# A minibinder for a Pseudoxanthomonas DUF4926 protein

The target was a DUF4926 domain-containing protein from an unclassified Pseudoxanthomonas.

Target sequence: MTLNMYDIVRVIAPIPSERVDASASRAKDVRVGDMGAIVMALAASEARTAYEVECVDPDGHTRWLATLFADEIERVAPVGAT

Starting binder: PSEEEIKEELEEIKEELEEMRERMEEAGEDGPPYKLTDDMIRLINRVLNGGEVMDIVLETAKENLEELKSQ

Backbone model:
């Protein structure tokens, strides 16, 4: 499964707080089930593909920005998909 | 490569990207190549203080720099 820029993803694994960009984030606790958008693909060898993912609050501010590996997220269908 | 060697390479790549960004800004460019360049610089800055993904960011930076140069 290939993830693309601005795909919506859901966190499916616990994320250490060290993965969170403290300077860009309002919160450091990324929780399983949180959703965010891919803002950069960090292409690496096979098992270590990583992505920068941003979760935005309803007011438009970044709740967290974190580096997540491909096996810690899953793609979510776009809004309006059935 | 050691963590220090990775940092040195990242800093060198960042300098090249900053020069490219500056030239794009002088030319009034703000399209996809500019956005990629700017995003890479920001990501490099965040990981230069260490982190488990420095090696992944280095590999990504090398790939993106080559792509930008080929255009």
């Amino acid at each position: 499964m290939t993830l693309n820029m601005y795909d919506i993803v859901r966190v499916i694994a616990p994320i250490p707080s060290e993965r969170v960009d403290a300077s860009a984030s309002r919160a450091k606790d990324v929780r399983v089930g949180d959703m965010g958008a891919i803002v950069m693909a960090l292409a690496a060898s096979e098992a270590r593909t990583a992505y920068e993912v941003e979760c935005v609050d309803p007011d438009g501010h970044t709740r967290w920005l974190a580096t997540l590996f491909a096996d810690e997220i899953e793609r979510v269908a776009p809004v309006g998909a059935t | 490569p050691s963590e220090e060697e990775i940092k040195e390479e990242l800093e060198e790549i960042k300098e090249e990207l900053e020069e490219m960004r500056e030239r794009m800004e002088e030319a009034g460019e703000d399209g996809p190549p500019y956005k990629l360049t700017d995003d890479m610089i920001r990501l490099i800055n965040r990981v230069l203080n260490g982190g488990e993904v420095m090696d992944i960011v280095l590999e990504t930076a090398k790939e993106n720099l080559e792509e930008l140069k080929s255009q």

All structures and outcomes here came from computer prediction, and none was measured in a laboratory.

## The second helix and its neighbors

The first mutant combined K35Y and D39P, and predicted binding was about the same. In the binder's second helix, Lys35 had made no steady contact, while Asp39 had rested against target Met40. The mutant could not be placed confidently, leaving the tie unexplained, and the starting design remained the incumbent, the best so far.

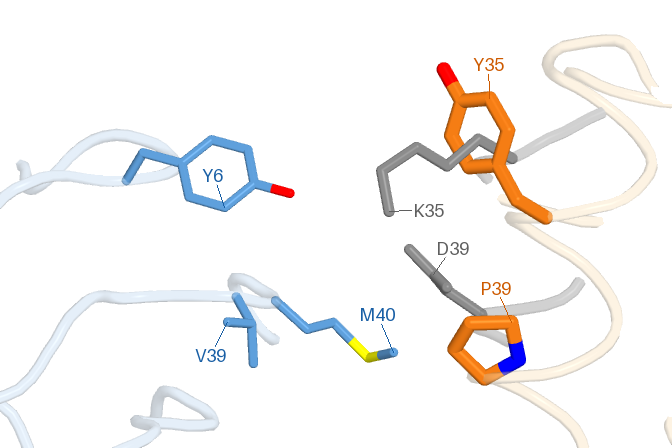
D39P and K35Y near target Tyr6, Val39 and Met40, with old side chains in gray, new ones in orange and target residues in blue. Dashes in these pictures mark polar contacts in a single prediction; the text follows the consensus of the predictions, so the two can differ.

With R46W and E59P, predicted binding was weaker. Binder Arg46 had formed salt bridges with target Asp21 and Glu52, which neutral tryptophan cannot do. Binder Glu59 had only grazed target Ser45, but proline could have distorted the third helix there. The mutant's pose was uncertain.

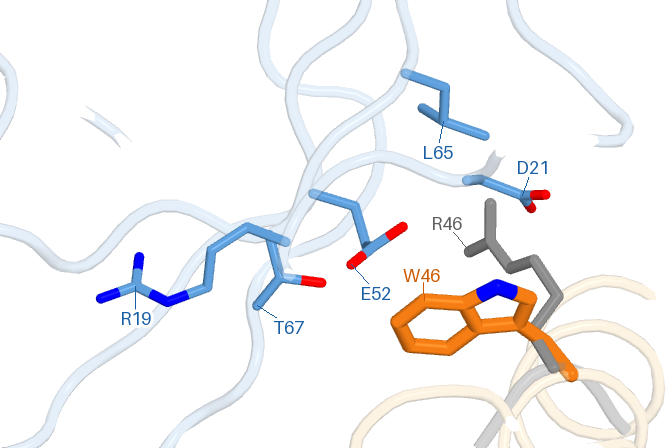
R46W, overlaid on the earlier pose, near target Asp21, Glu52 and Thr67.

M54L, I56A and T60N together weakened predicted binding. Binder Met54, in the loop before the third helix, had no steady partner. Within that helix, Ile56 had lain against target Leu42, Arg48, Ala50 and Phe69, while Thr60 touched Leu42 and hydrogen-bonded to the Ala43 backbone. No reliable pose emerged, but alanine probably covered too little of this largely nonpolar patch.

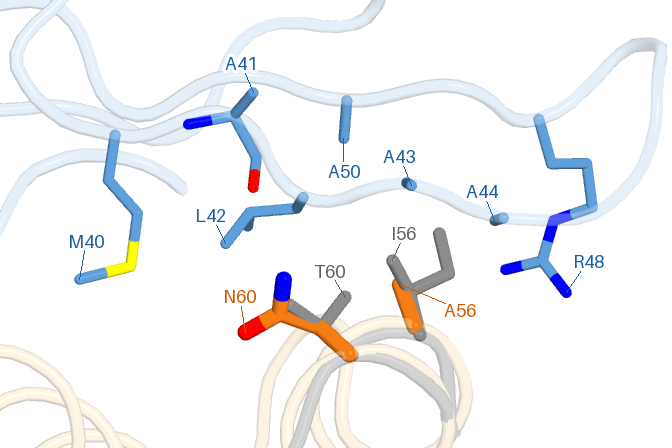
I56A and T60N, overlaid on the earlier pose, near target Leu42, Ala43 and Ala50.

Predicted binding fell with L43D, R46L and D55I. Binder Leu43 had nestled against target Leu42 and Glu52, an unpromising setting for an acid. The other swaps removed charges that had paired binder Arg46 with target Asp21 and Glu52, and binder Asp55 with target Arg48. Without a trustworthy pose, the costs could not be separated.

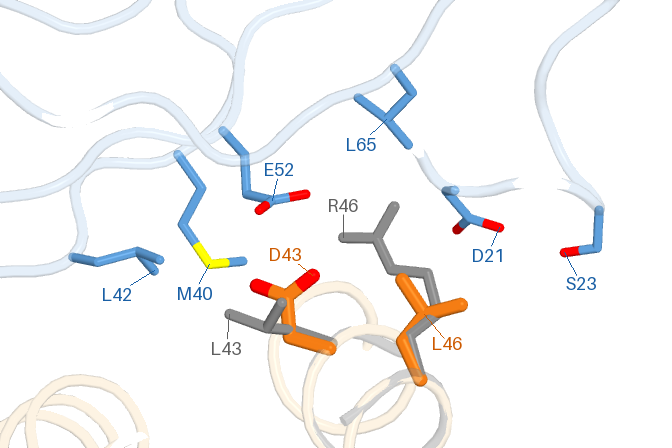
R46L and L43D, overlaid on the earlier pose, near target Asp21, Leu42 and Glu52.

## The third helix and the loop before it

Pairing I56A with T60V gave weaker predicted binding and no dependable pose. Alanine again shortened the binder's reach toward target Leu42. Valine resembles threonine in shape but lacks its hydroxyl, so the hydrogen bond to the target's Ala43 backbone may also have been forfeited.

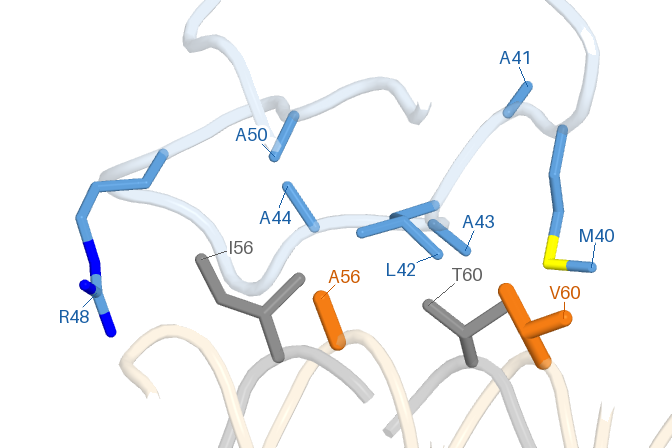
I56A and T60V near target Leu42, Ala43 and Ala50.

For R46A, E52D and D55E, binding was predicted to be weaker. Alanine could not replace the salt bridges of binder Arg46. The two loop swaps kept their negative charge but altered the reach of side chains that had paired with target Arg19 and Arg48, respectively. Where this mutant sat was unclear.

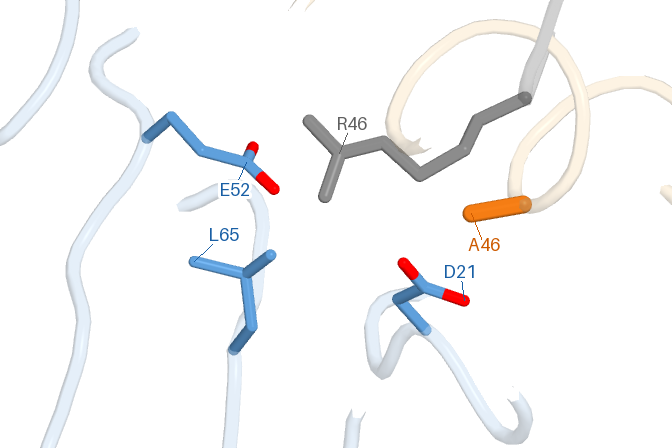
R46A near target Asp21, Glu52 and Leu65.

E63P alone weakened predicted binding and left the pose in doubt. Binder Glu63 had merely brushed target Ala43, so the lost contact seemed an unlikely cause. Proline lacks the backbone hydrogen needed for helical hydrogen bonding and may have disrupted the third helix.

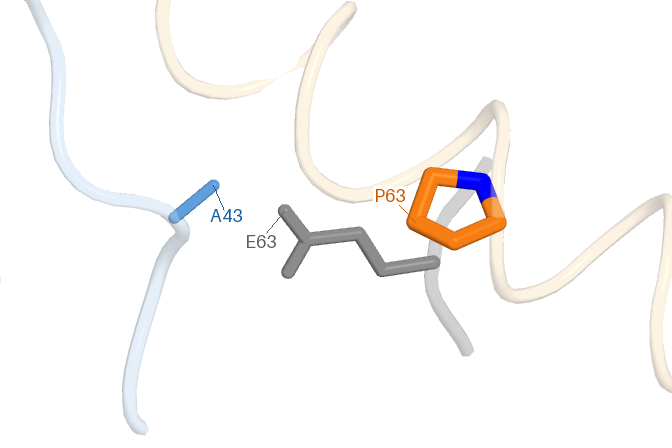
E63P near target Ala43.

The mutant carrying E52L, E59L and E63D had weaker predicted binding, with no settled pose. Leucine could not preserve the salt bridge from binder Glu52 to target Arg19. The other positions had only skimmed target Ser45 and Ala43, although aspartate suits a helix less well than glutamate.

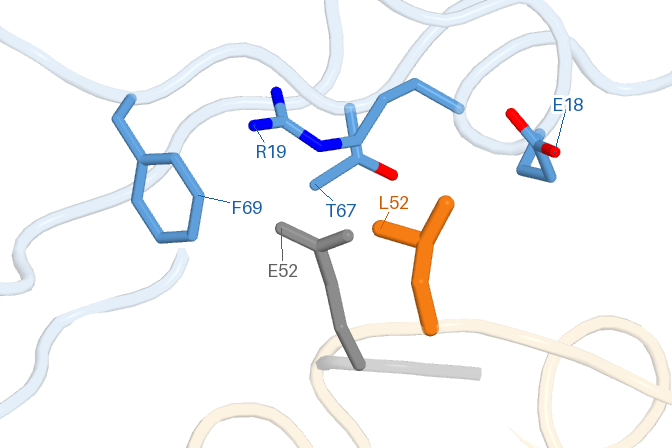
E52L, overlaid on the earlier pose, near target Glu18, Arg19 and Phe69.

With D39L, E52P and I56M, predicted binding became far stronger, and this mutant became the incumbent. Binder Leu39 met target Val39 and Leu65, plausibly better nonpolar company than its predecessor had found beside Met40. Binder Met56 kept target Leu42 and Ala50 but exchanged Arg48 and Phe69 for Ala44 and Thr49. Pro52 gave up the salt bridge and only grazed target Arg19, while binder Arg42 gained a hydrogen bond to target Ser23. No single swap could take the credit, but that salt bridge was evidently dispensable in this combination.

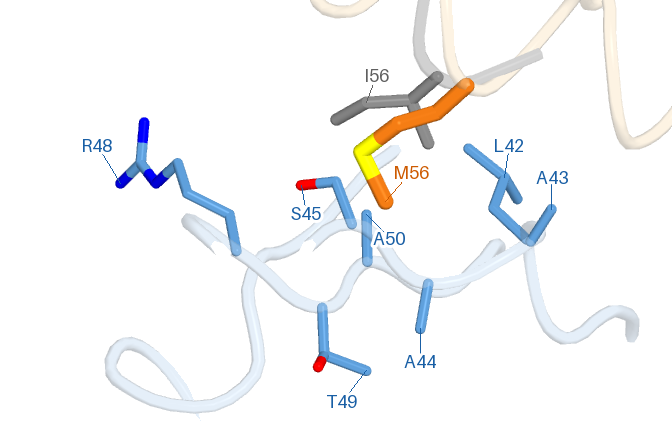
I56M near target Leu42, Ala44, Thr49 and Ala50.

Adding M54F and K69R strengthened predicted binding, and both were carried forward. Where methionine had found no steady partner, binder Phe54 lay against target Arg19 and Phe69, residues well suited to an aromatic ring. Binder position 69, in the third helix, made no lasting contact before or after, so Phe54 was the likelier contributor, though it was not tested alone. The gain came despite binder Leu43, Val53 and Met56 losing touch with target Glu52, Phe69 and Thr49, respectively.

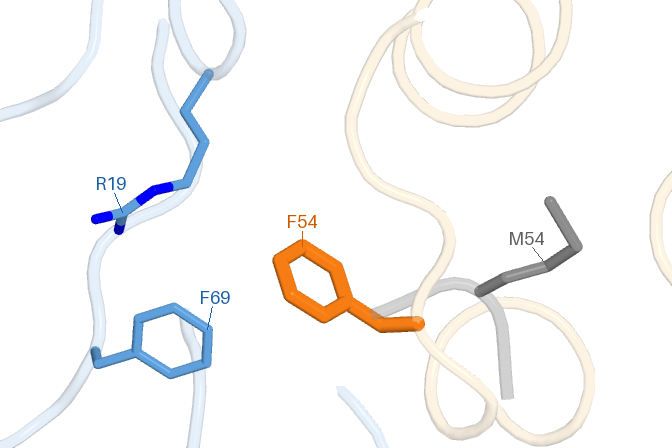
M54F near target Arg19 and Phe69.

## The acidic patch and the surface around target Leu42

R46K made predicted binding weaker. Like arginine, the binder's lysine kept a salt bridge to target Glu52 and a hydrogen bond to Thr67, and it added one to the Arg19 backbone. However, it touched Asp21 without forming a salt bridge, and binder Arg42 lost its packing on target Asp21 and its hydrogen bond to Ser23. Positive charge alone apparently fell short, perhaps because arginine's broad tip can span both acids.

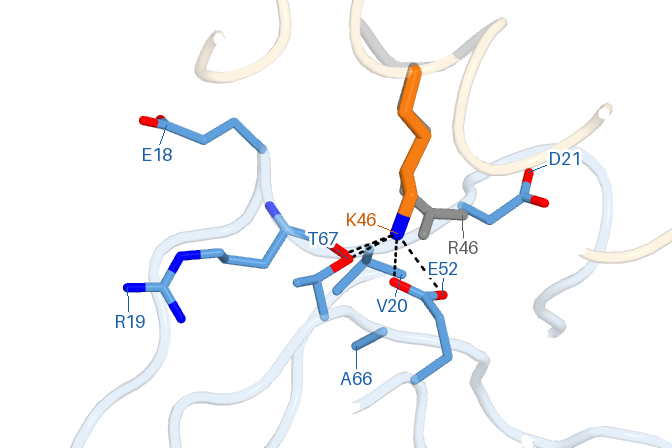
R46K near target Arg19, Asp21, Glu52 and Thr67.

P52E and M56Y lowered predicted binding strength. Binder Pro52 had by then settled against target Glu18 and Arg19, whereas the restored glutamate found no steady partner and did not recover its old salt bridge. Binder Tyr56 retained target Leu42 and Ala50 and added Ala43, so the clearer loss of contact lay in the loop.

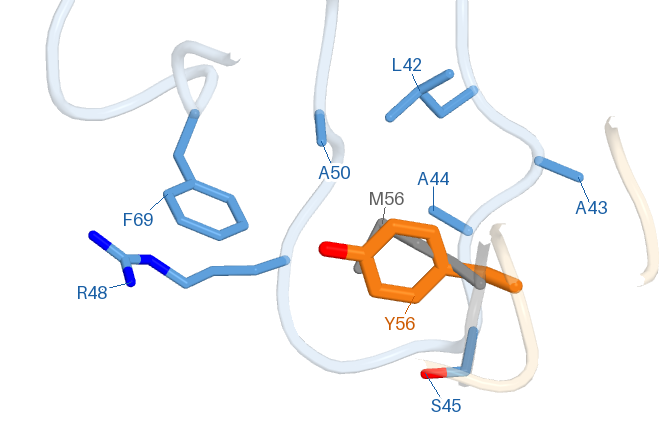
M56Y near target Leu42, Ala43 and Ala50.

Predicted binding was far weaker after R42K, M56Q and T60N. Binder Lys42 still touched target Ala24 but lost arginine's salt bridge to Asp21 and hydrogen bond to Ser23. Polar Gln56 left target Leu42 and Ala50 for a hydrogen bond to the Arg48 backbone. Asn60 stayed against target Leu42 but no longer bonded to the Ala43 backbone. Losses in both helices probably added up.

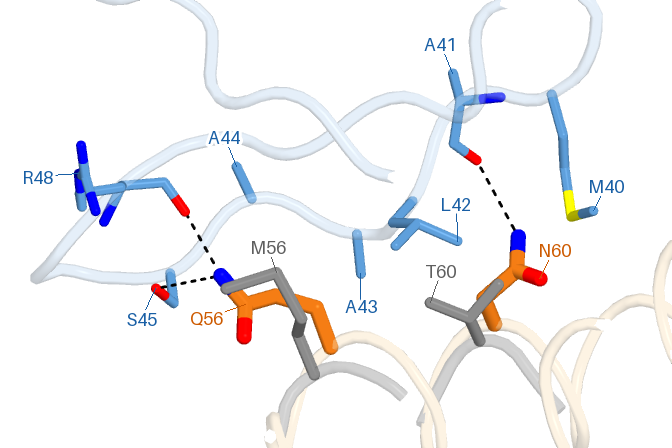
M56Q and T60N near target Leu42, Ala43 and Arg48.

L36I, L43Y and N64S produced far weaker predicted binding. Binder Leu36 and Leu43 had rested on target Met40 and Leu42, respectively, while Asn64 in the third helix had brushed Met40. Branching near the backbone at position 36 or a bulky ring at 43 might have spoiled the fit, but no credible pose was available to tell.

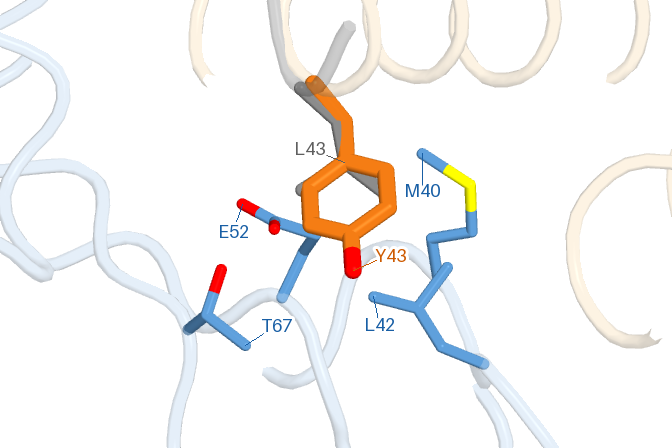
L43Y near target Met40, Leu42 and Glu52.

## The edges of the interface

Swapping in L36P and E63F weakened predicted binding. Binder Pro36 made only slight contact with target Met40, where leucine had packed, and it may also have strained the second helix. Phe63 lost glutamate's faint contact with target Ala43 and found no substitute.

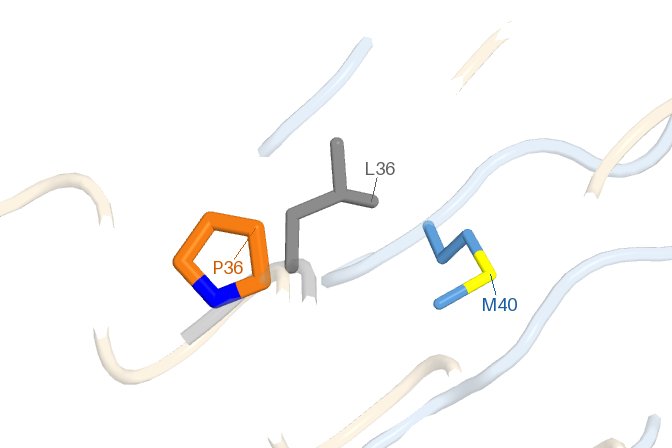
L36P near target Met40.

V53L on its own made predicted binding far stronger and gave a new incumbent. Neither the incumbent's valine nor the new leucine steadily touched the target from this loop position. Nearby, binder Phe54 gained target Thr67 and Met56 gained Ala43 and Ser45, while Pro52 lost Arg19. Leucine may have reshaped the loop to seat its neighbors better, although the contacts did not fully explain so large a gain.

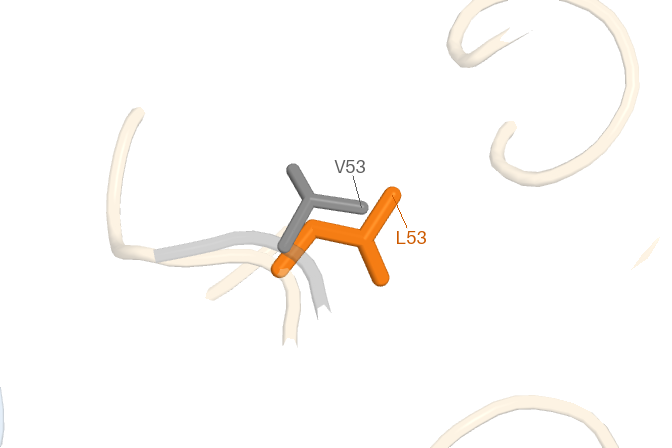
V53L, with no target residue close enough to be drawn.

P1M, M40Q and N45E left predicted binding essentially unchanged, and the incumbent stayed. Binder position 1, at the chain's start, and position 45, in the second helix, had no steady contact either way. Binder Gln40 touched target Met40 more lightly than methionine had, while binder Lys35 gained contact with target Val39.

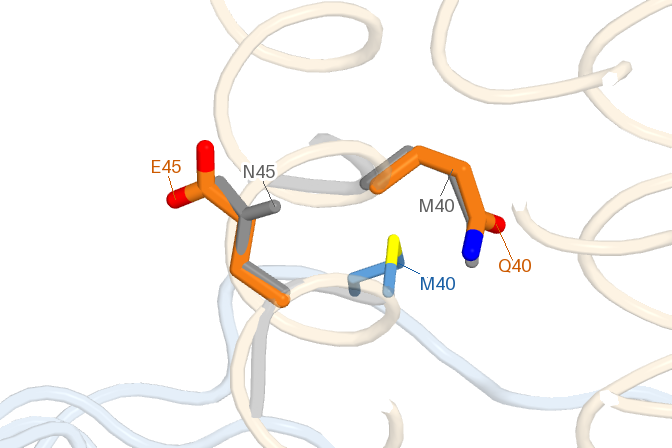
M40Q and N45E, with target Met40.

## What the target asks of a binder

The best design overall carried D39L, E52P, V53L, M54F, I56M and K69R. It had a confidently modelled interface and far stronger predicted binding than the start.

Final binder: PSEEEIKEELEEIKEELEEMRERMEEAGEDGPPYKLTDLMIRLINRVLNGGPLFDMVLETAKENLEELRSQ

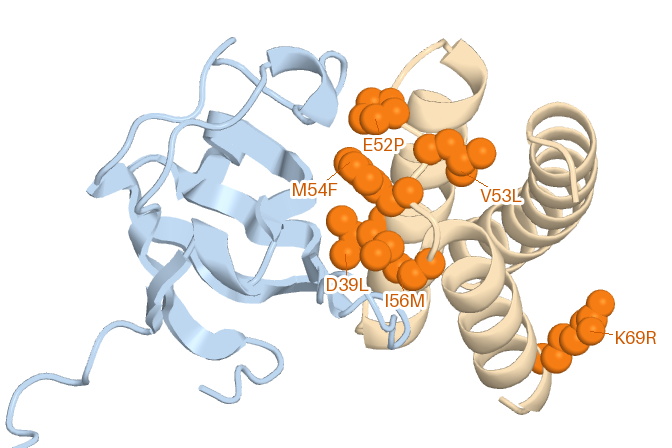
The final complex, with the target in pale blue, the binder in pale orange and side chains that differ from the start as orange spheres.

The predictions favored arginines at binder positions 42 and 46, facing target Asp21 and reaching Ser23, Glu52 and Thr67 between them. Beside these, they favored nonpolar side chains: leucines at 36, 39 and 43 over target Val39, Met40, Leu42 and Leu65, and methionine at 56 over Leu42 and Ala50. Binder Thr60 combined contact with target Leu42 and a hydrogen bond to the Ala43 backbone.

In the binder's loop, the favored arrangement was Pro52 against target Glu18, Leu53 in an apparently supporting role, and aromatic Phe54 against target Arg19, Thr67 and Phe69.

The predictions argued against replacing Arg46 even with lysine, and against proline within the third helix. With less certainty, because the swaps came in groups, they also disfavored replacing Arg42, Leu43 or Thr60, or putting a small or polar side chain at position 56.